Researcher: The target is a stress responsive alpha/beta barrel protein from Actinomycetota: MSITHIAMFRFRDGVTDDQIAKFEAELATMPERTGCLQAYRYGRDLGARDGNFDFGVVAELGSADEIDGYLDHPAHLELVRDHVLHIVAERKAVQFSTDALERHLRTGKTMEGRRA

The starting nanobody, numbered sequentially, is: QVQLQESGGGLEQPGGSLRLSCATSGVTFSKYFIGWYRQAPGKQRELVATFAGDVPPHYADFVEGRFTISRDNAKNTVYLQMNGLRPEDTAVYYCHAFNFDAPSGDELDYWGQGTQVTVSS

The structures and binding changes all come from a model's predictions for each variant, not from measurements.

What does Pro56Gly/Asp101Glu do to the nanobody?

Modeller: It is predicted to impair binding. In CDR2, Pro56 makes a backbone hydrogen bond to the target's Arg81, whereas glycine keeps no steady contact. In CDR3, Glu101 sits near the target's Asp72 just as the aspartate does, so the like charges remain close. This pair alone cannot separate the two effects.

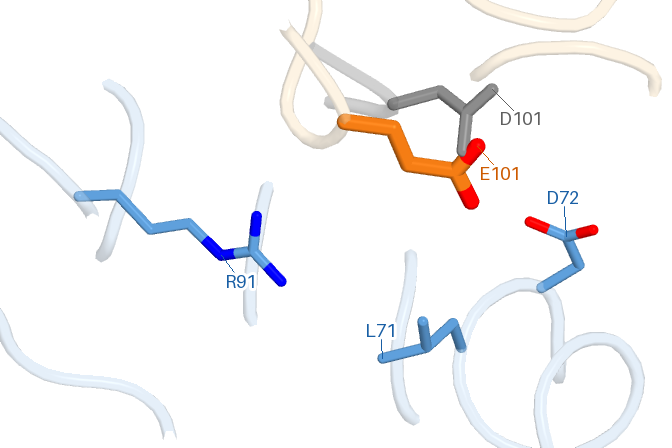
Asp101Glu near the target's Leu71, Asp72 and Arg91, with the old side chain gray, the new one orange and target residues blue. In every panel, a dashed line is a polar contact in that particular model; the text goes by what most predictions agree on, which may be fewer bonds.

Researcher: What about Leu108Phe, in CDR3?

Modeller: The predicted effect is negative. Leucine only grazes the target's strand around Ala89. Phenylalanine lies against the target's Arg91, but the binder's Ala102 and Ser104 lose their hydrogen bonds to that strand. The ring may be displacing the loop.

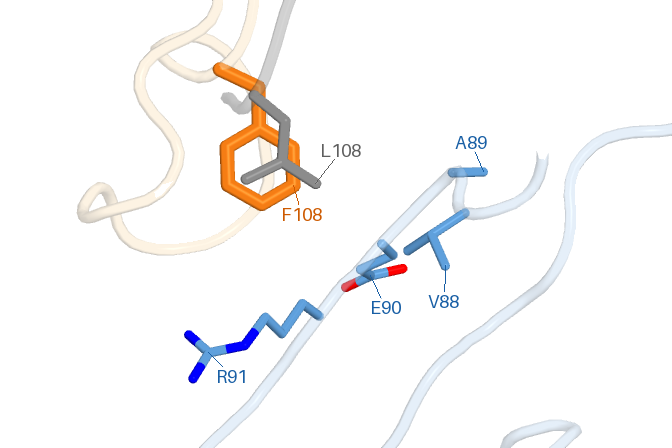
Leu108Phe beside the target's Val88, Ala89, Glu90 and Arg91.

Researcher: And Asp109Gln, next door?

Modeller: That variant is predicted to bind more weakly. Asp109 forms a salt bridge with the target's Arg12. Glutamine still hydrogen bonds to the arginine but is neutral, which suggests the negative charge itself matters.

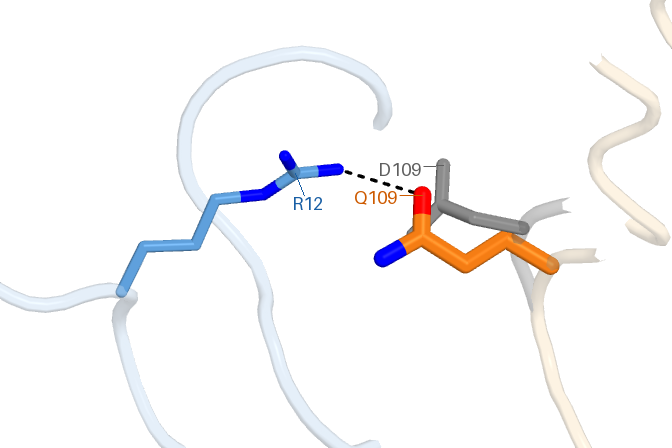
Asp109Gln with the target's Arg12.

Researcher: How does Phe98Tyr fare, earlier in CDR3?

Modeller: It is predicted to be deleterious. Phe98 rests on a hydrophobic helical patch formed by the target's Val80, Val84 and Leu85. Tyrosine loses Val84, perhaps because the ring shifts to accommodate its polar hydroxyl.

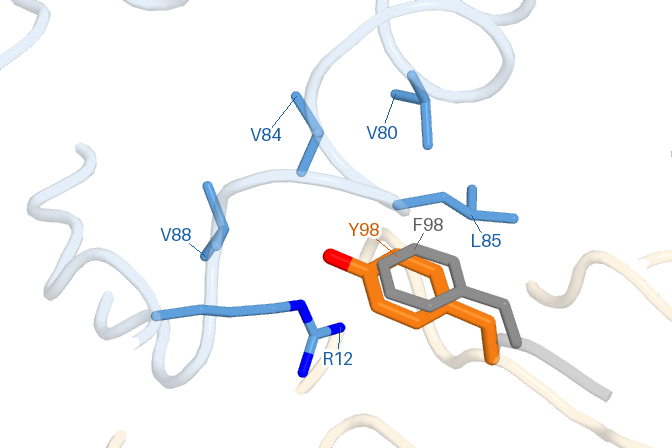
Phe98Tyr near the target's Val80, Val84 and Leu85.

Researcher: What does Pro56Gly do by itself?

Modeller: It is predicted to impair binding. The backbone hydrogen bond to the target's Arg81 disappears again, and the binder's Val55 leaves that arginine, although its Thr50 and His58 make new contacts there. Proline restricts the backbone, so flexible glycine probably holds CDR2 in place less well.

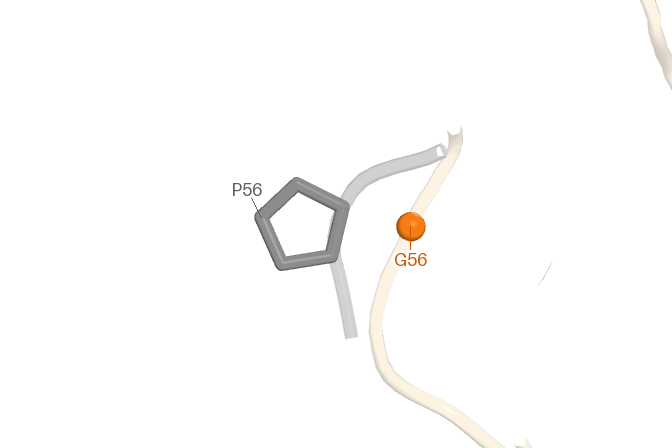
Pro56Gly, with the old binder laid onto the new pose.

Researcher: And its neighbour, with Val55Phe?

Modeller: Weaker binding is predicted. Valine nestles against the target's Leu77 and Arg81. Phenylalanine reaches the target's Pro74 instead, and the binder's Pro56 loses its hydrogen bond to Arg81. The ring seems too bulky for the place valine occupies.

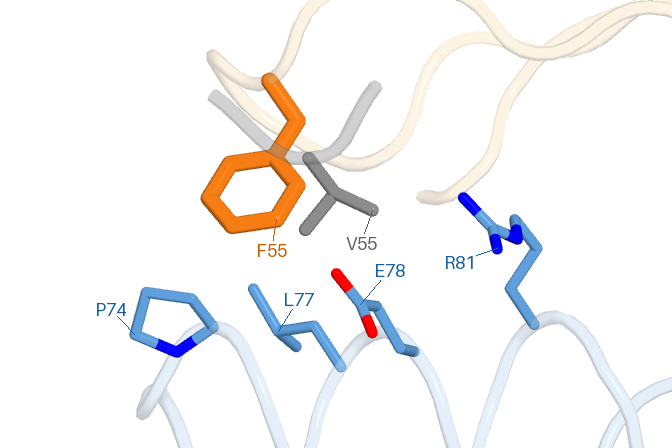
Val55Phe among the target's Pro74, Leu77, Glu78 and Arg81.

Researcher: Back in CDR3, what about Gly105Tyr?

Modeller: The predicted effect is negative, so the starting sequence is still the working design. Gly105 makes a backbone-to-backbone hydrogen bond with the target's Arg91. Tyrosine gives that up and only brushes the target's Lys92, apparently finding little surface for its large ring.

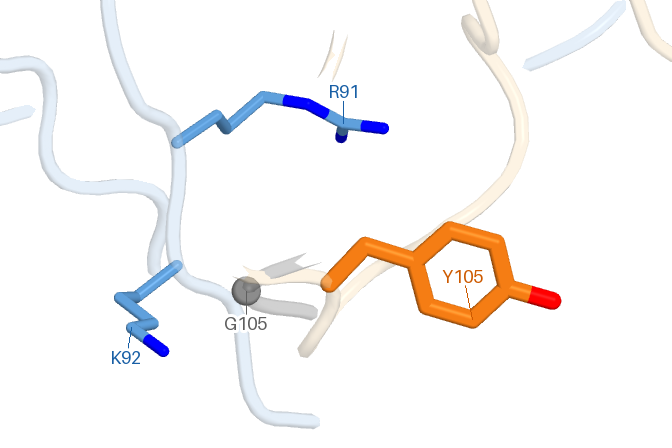
Gly105Tyr beside the target's Arg91 and Lys92.

Researcher: What happens with Phe33Tyr, in CDR1?

Modeller: It is predicted to improve binding, and it becomes the working design. Both rings sit on the target's Leu77, Val80, Arg81 and Leu85, so the hydroxyl's direct contacts don't explain the gain. The surroundings shift, though: the binder's Thr50 meets the target's Arg81, and its Phe100 moves from the target's Leu77 onto His76 and Val80. That reseating may be the benefit.

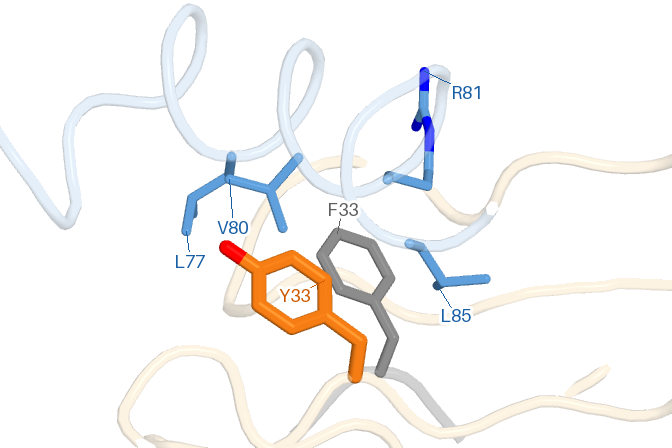
Phe33Tyr against the target's Leu77, Val80, Arg81 and Leu85.

Researcher: With Tyr33 in place, how does Phe100Gly/Ser104Met do in CDR3?

Modeller: It is predicted to be strongly deleterious, and the complex has no reliable pose from which to read new contacts. In the working design, Phe100 bridges the target's helical His76, Val80 and Val84 and its strand residue Arg91, while Ser104 is peripheral. Removing the ring is the likelier cause, though neither swap is isolated.

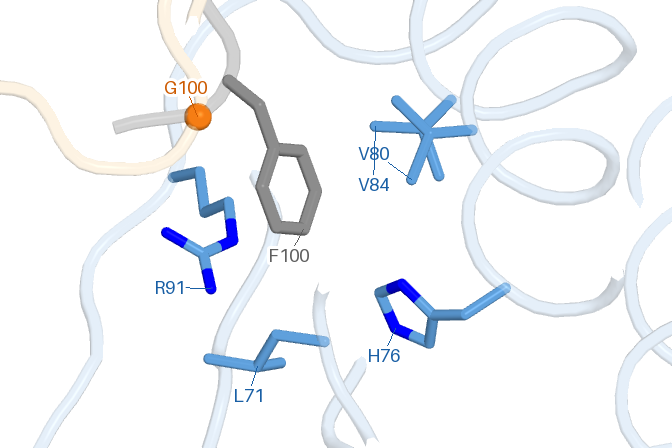
Phe100Gly with the target's His76, Val80, Val84 and Arg91.

Researcher: And Asp101Trp/Pro103Asp, in the same loop?

Modeller: Much weaker binding is predicted. In the working design, Asp101 forms a salt bridge with the target's Arg91, and the Pro103 backbone hydrogen bonds to the target's Lys92. Tryptophan leans on the target's Leu71 instead, and Asp103 finds no lasting partner. The added hydrophobic contact apparently cannot replace those polar links.

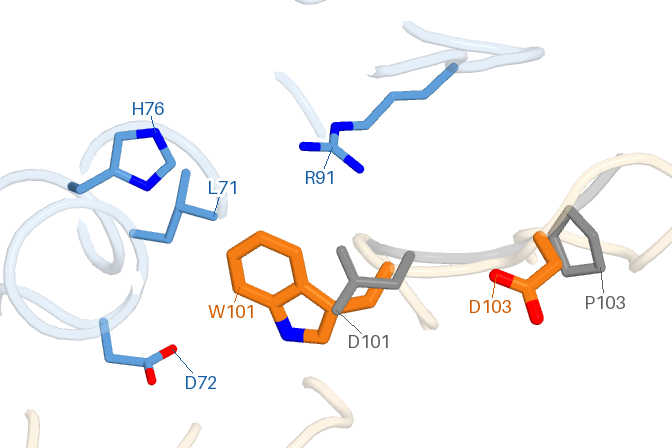
Asp101Trp and Pro103Asp near the target's Leu71, Asp72, His76 and Arg91.

Researcher: What about Phe100Tyr?

Modeller: It is predicted to be about neutral, and the working design keeps phenylalanine. Tyrosine preserves the same packing and adds a hydrogen bond to the target's Arg91. Other loop hydrogen bonds rearrange, and the binder's Asp106 comes near the target's like-charged Glu90, so gains and costs may cancel.

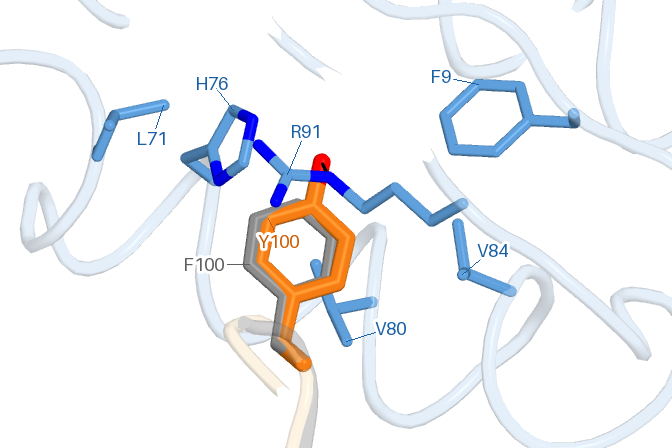
Phe100Tyr among the target's His76, Val80, Val84 and Arg91.

Researcher: And His58Tyr, in CDR2?

Modeller: That swap is predicted to impair binding. Histidine and tyrosine both lie against the target's Arg81, and the contacts offer no explanation for the difference.

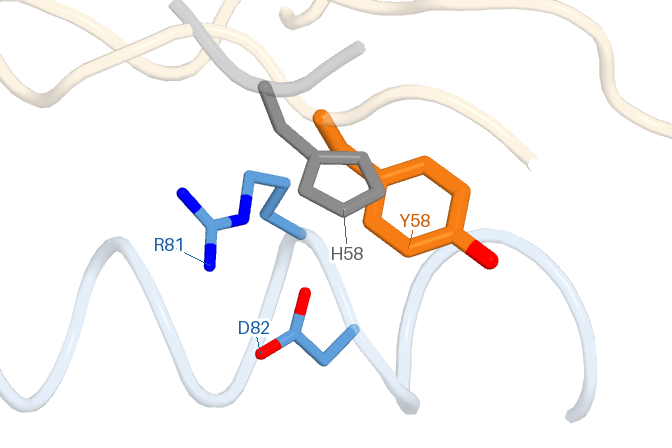
His58Tyr beside the target's Arg81 and Asp82.

Researcher: How does Phe100Trp/Asp101Glu fare?

Modeller: The predicted effect is strongly negative. Tryptophan keeps the old packing and reaches the target's Phe9, but loses the backbone hydrogen bond to the target's Arg91. Glu101 retains the charge yet drops the salt bridge to that arginine. Either larger side chain could be upsetting the loop's geometry.

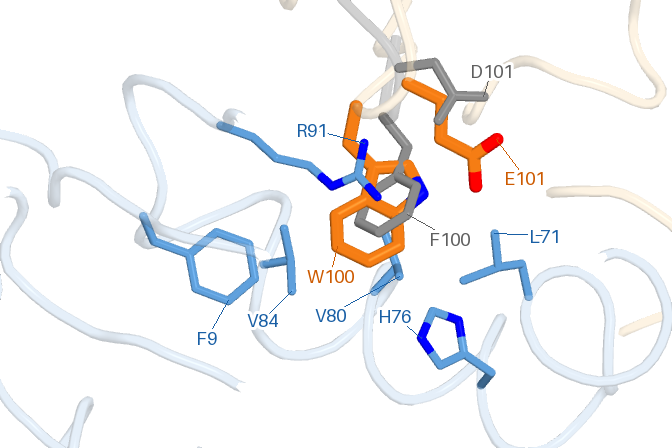
Phe100Trp and Asp101Glu near the target's Phe9, Leu71, His76, Val80, Val84 and Arg91.

Researcher: What does Asp109Gly do?

Modeller: It is predicted to bind far more weakly. The salt bridge to the target's Arg12 vanishes with nothing in its place, and the binder's Phe98 and Phe100 both slip off the target's Val84. Together with the glutamine result, this suggests the aspartate anchors CDR3.

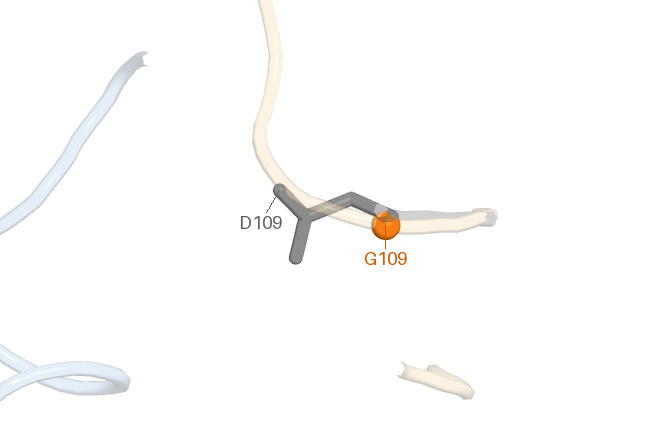
Asp109Gly, with the old binder laid onto the new pose.

Researcher: And Gly105Pro?

Modeller: The predicted effect is positive, so Pro105 joins Tyr33 in the working design. With Tyr33 present, Gly105 lacks its earlier hydrogen bond and merely skims the target's Ala89 and Glu90. Proline settles against Glu90. Its compact ring may fit where tyrosine's does not, while also stiffening the loop.

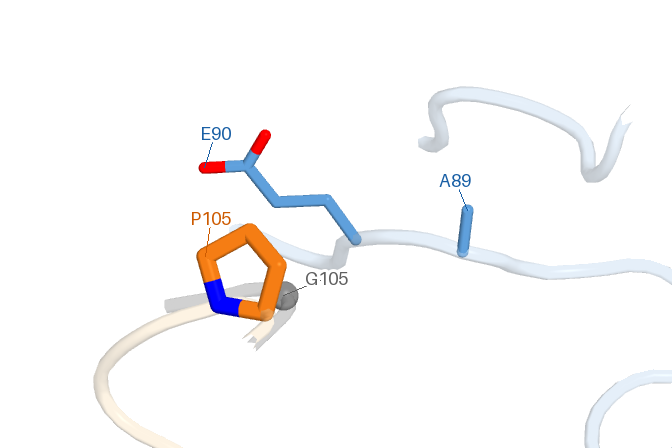
Gly105Pro beside the target's Ala89 and Glu90.

Researcher: What about His58Tyr/Phe100Leu?

Modeller: The pair is predicted to impair binding severely. Tyr58 stays on the target's Arg81. Leu100 keeps the target's Val80 and Arg91 but loses His76 and Val84, suggesting that it cannot span the site as an aromatic ring does. His58Tyr is unfavorable alone, so both swaps may contribute.

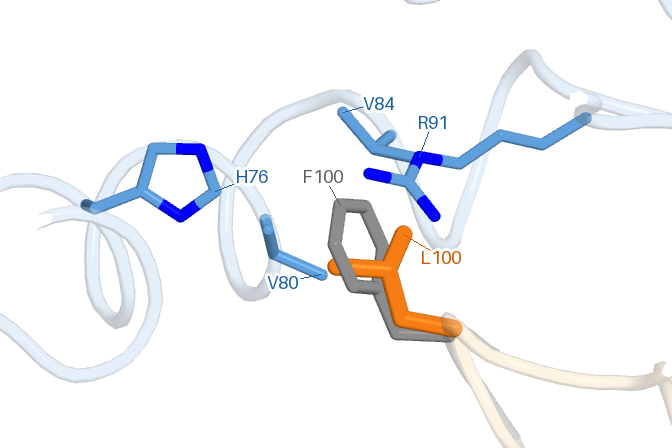
Phe100Leu with the target's His76, Val80, Val84 and Arg91.

Researcher: How about Val55Ile/Leu108Ile?

Modeller: This variant is predicted to bind more tightly, and both swaps enter the working design. Ile55 covers the target's Pro74, Leu77 and Glu78, as valine does in this background. Ile108 keeps leucine's contact with the target's Ala89 and adds Val88. Branched aliphatic side chains seem to suit both places better than phenylalanine, but neither swap can take the credit alone.

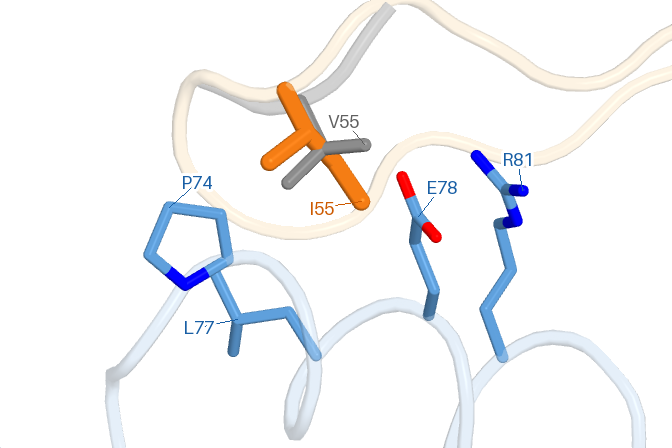
Val55Ile against the target's Pro74, Leu77, Glu78 and Arg81.

Researcher: What happens with Phe98Ala?

Modeller: A large loss of binding is predicted. Alanine leaves the target's Val80 and Val84 and hardly reaches Leu85. The binder's Phe100 shifts toward the vacated patch and off the target's His76, while its Ile108 loses the target's Val88 and Ala89. The ring at 98 seems to position its neighbours as well as cover hydrophobic surface.

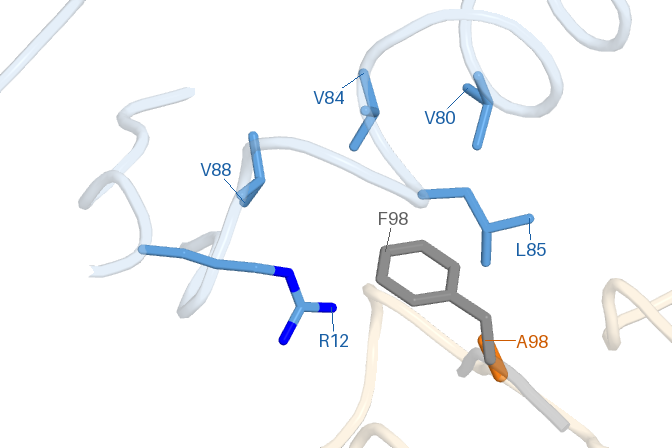
Phe98Ala near the target's Val80, Val84, Leu85 and Val88.

Researcher: And Phe98Tyr/Ser104Ala?

Modeller: It is predicted to be deleterious, so the working design stands. Tyr98 hydrogen bonds to the backbone of the target's Val88 and keeps Leu85, but abandons Val80 and Val84. Ala104 loses only serine's faint contact with the target's Lys92. As with Phe98Tyr alone, the hydroxyl appears to cost hydrophobic packing.

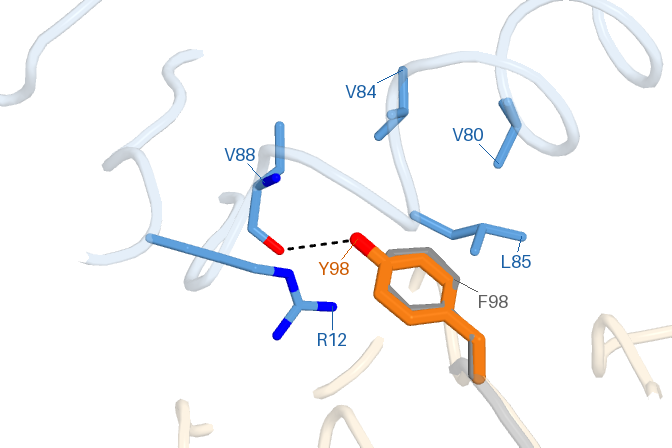
Phe98Tyr with the target's Val80, Val84, Leu85 and Val88.

Researcher: Which design is best overall?

Modeller: The one carrying Phe33Tyr/Val55Ile/Gly105Pro/Leu108Ile. It has a confidently modelled interface and is predicted to bind far more tightly than the start. Its sequence is: QVQLQESGGGLEQPGGSLRLSCATSGVTFSKYYIGWYRQAPGKQRELVATFAGDIPPHYADFVEGRFTISRDNAKNTVYLQMNGLRPEDTAVYYCHAFNFDAPSPDEIDYWGQGTQVTVSS

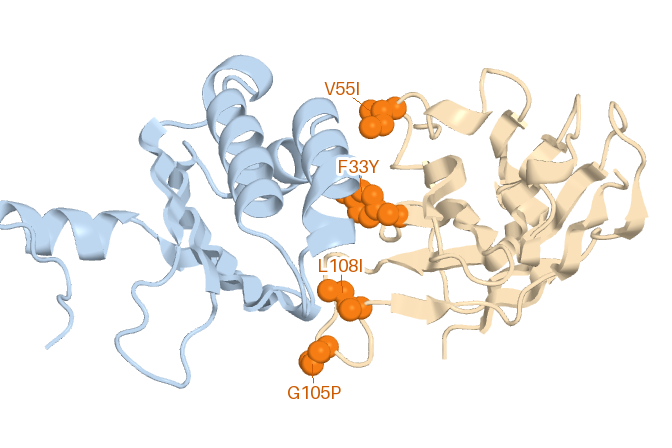
The final complex, with the target pale blue, the binder pale orange and the side chains that differ from the start as orange spheres.

Researcher: So what does this target want from a binder?

Modeller: The predictions favor aromatic cover for the target's helical face around Leu77, Val80, Val84 and Leu85. On the binder, that means tyrosine at 33, phenylalanine at 98, and phenylalanine or tyrosine at 100. They also favor aspartate at binder position 109 to pair with the target's Arg12 and, less certainly because it never changes alone, at 101 to pair with the target's Arg91.

Around that core, the preferred binder side chains are modest in size: isoleucines at 55 and 108, Pro56 and His58 against the target's Arg81, and Pro105 against the target's Glu90. The predictions argue against large aromatics at binder positions 55, 105 and 108, tyrosine at 58 or 98, glycine at 56, shrinking the rings at 98 or 100, and removing the charge at 109. A new contact is rarely favored when it comes at the expense of the central packing or the salt bridges.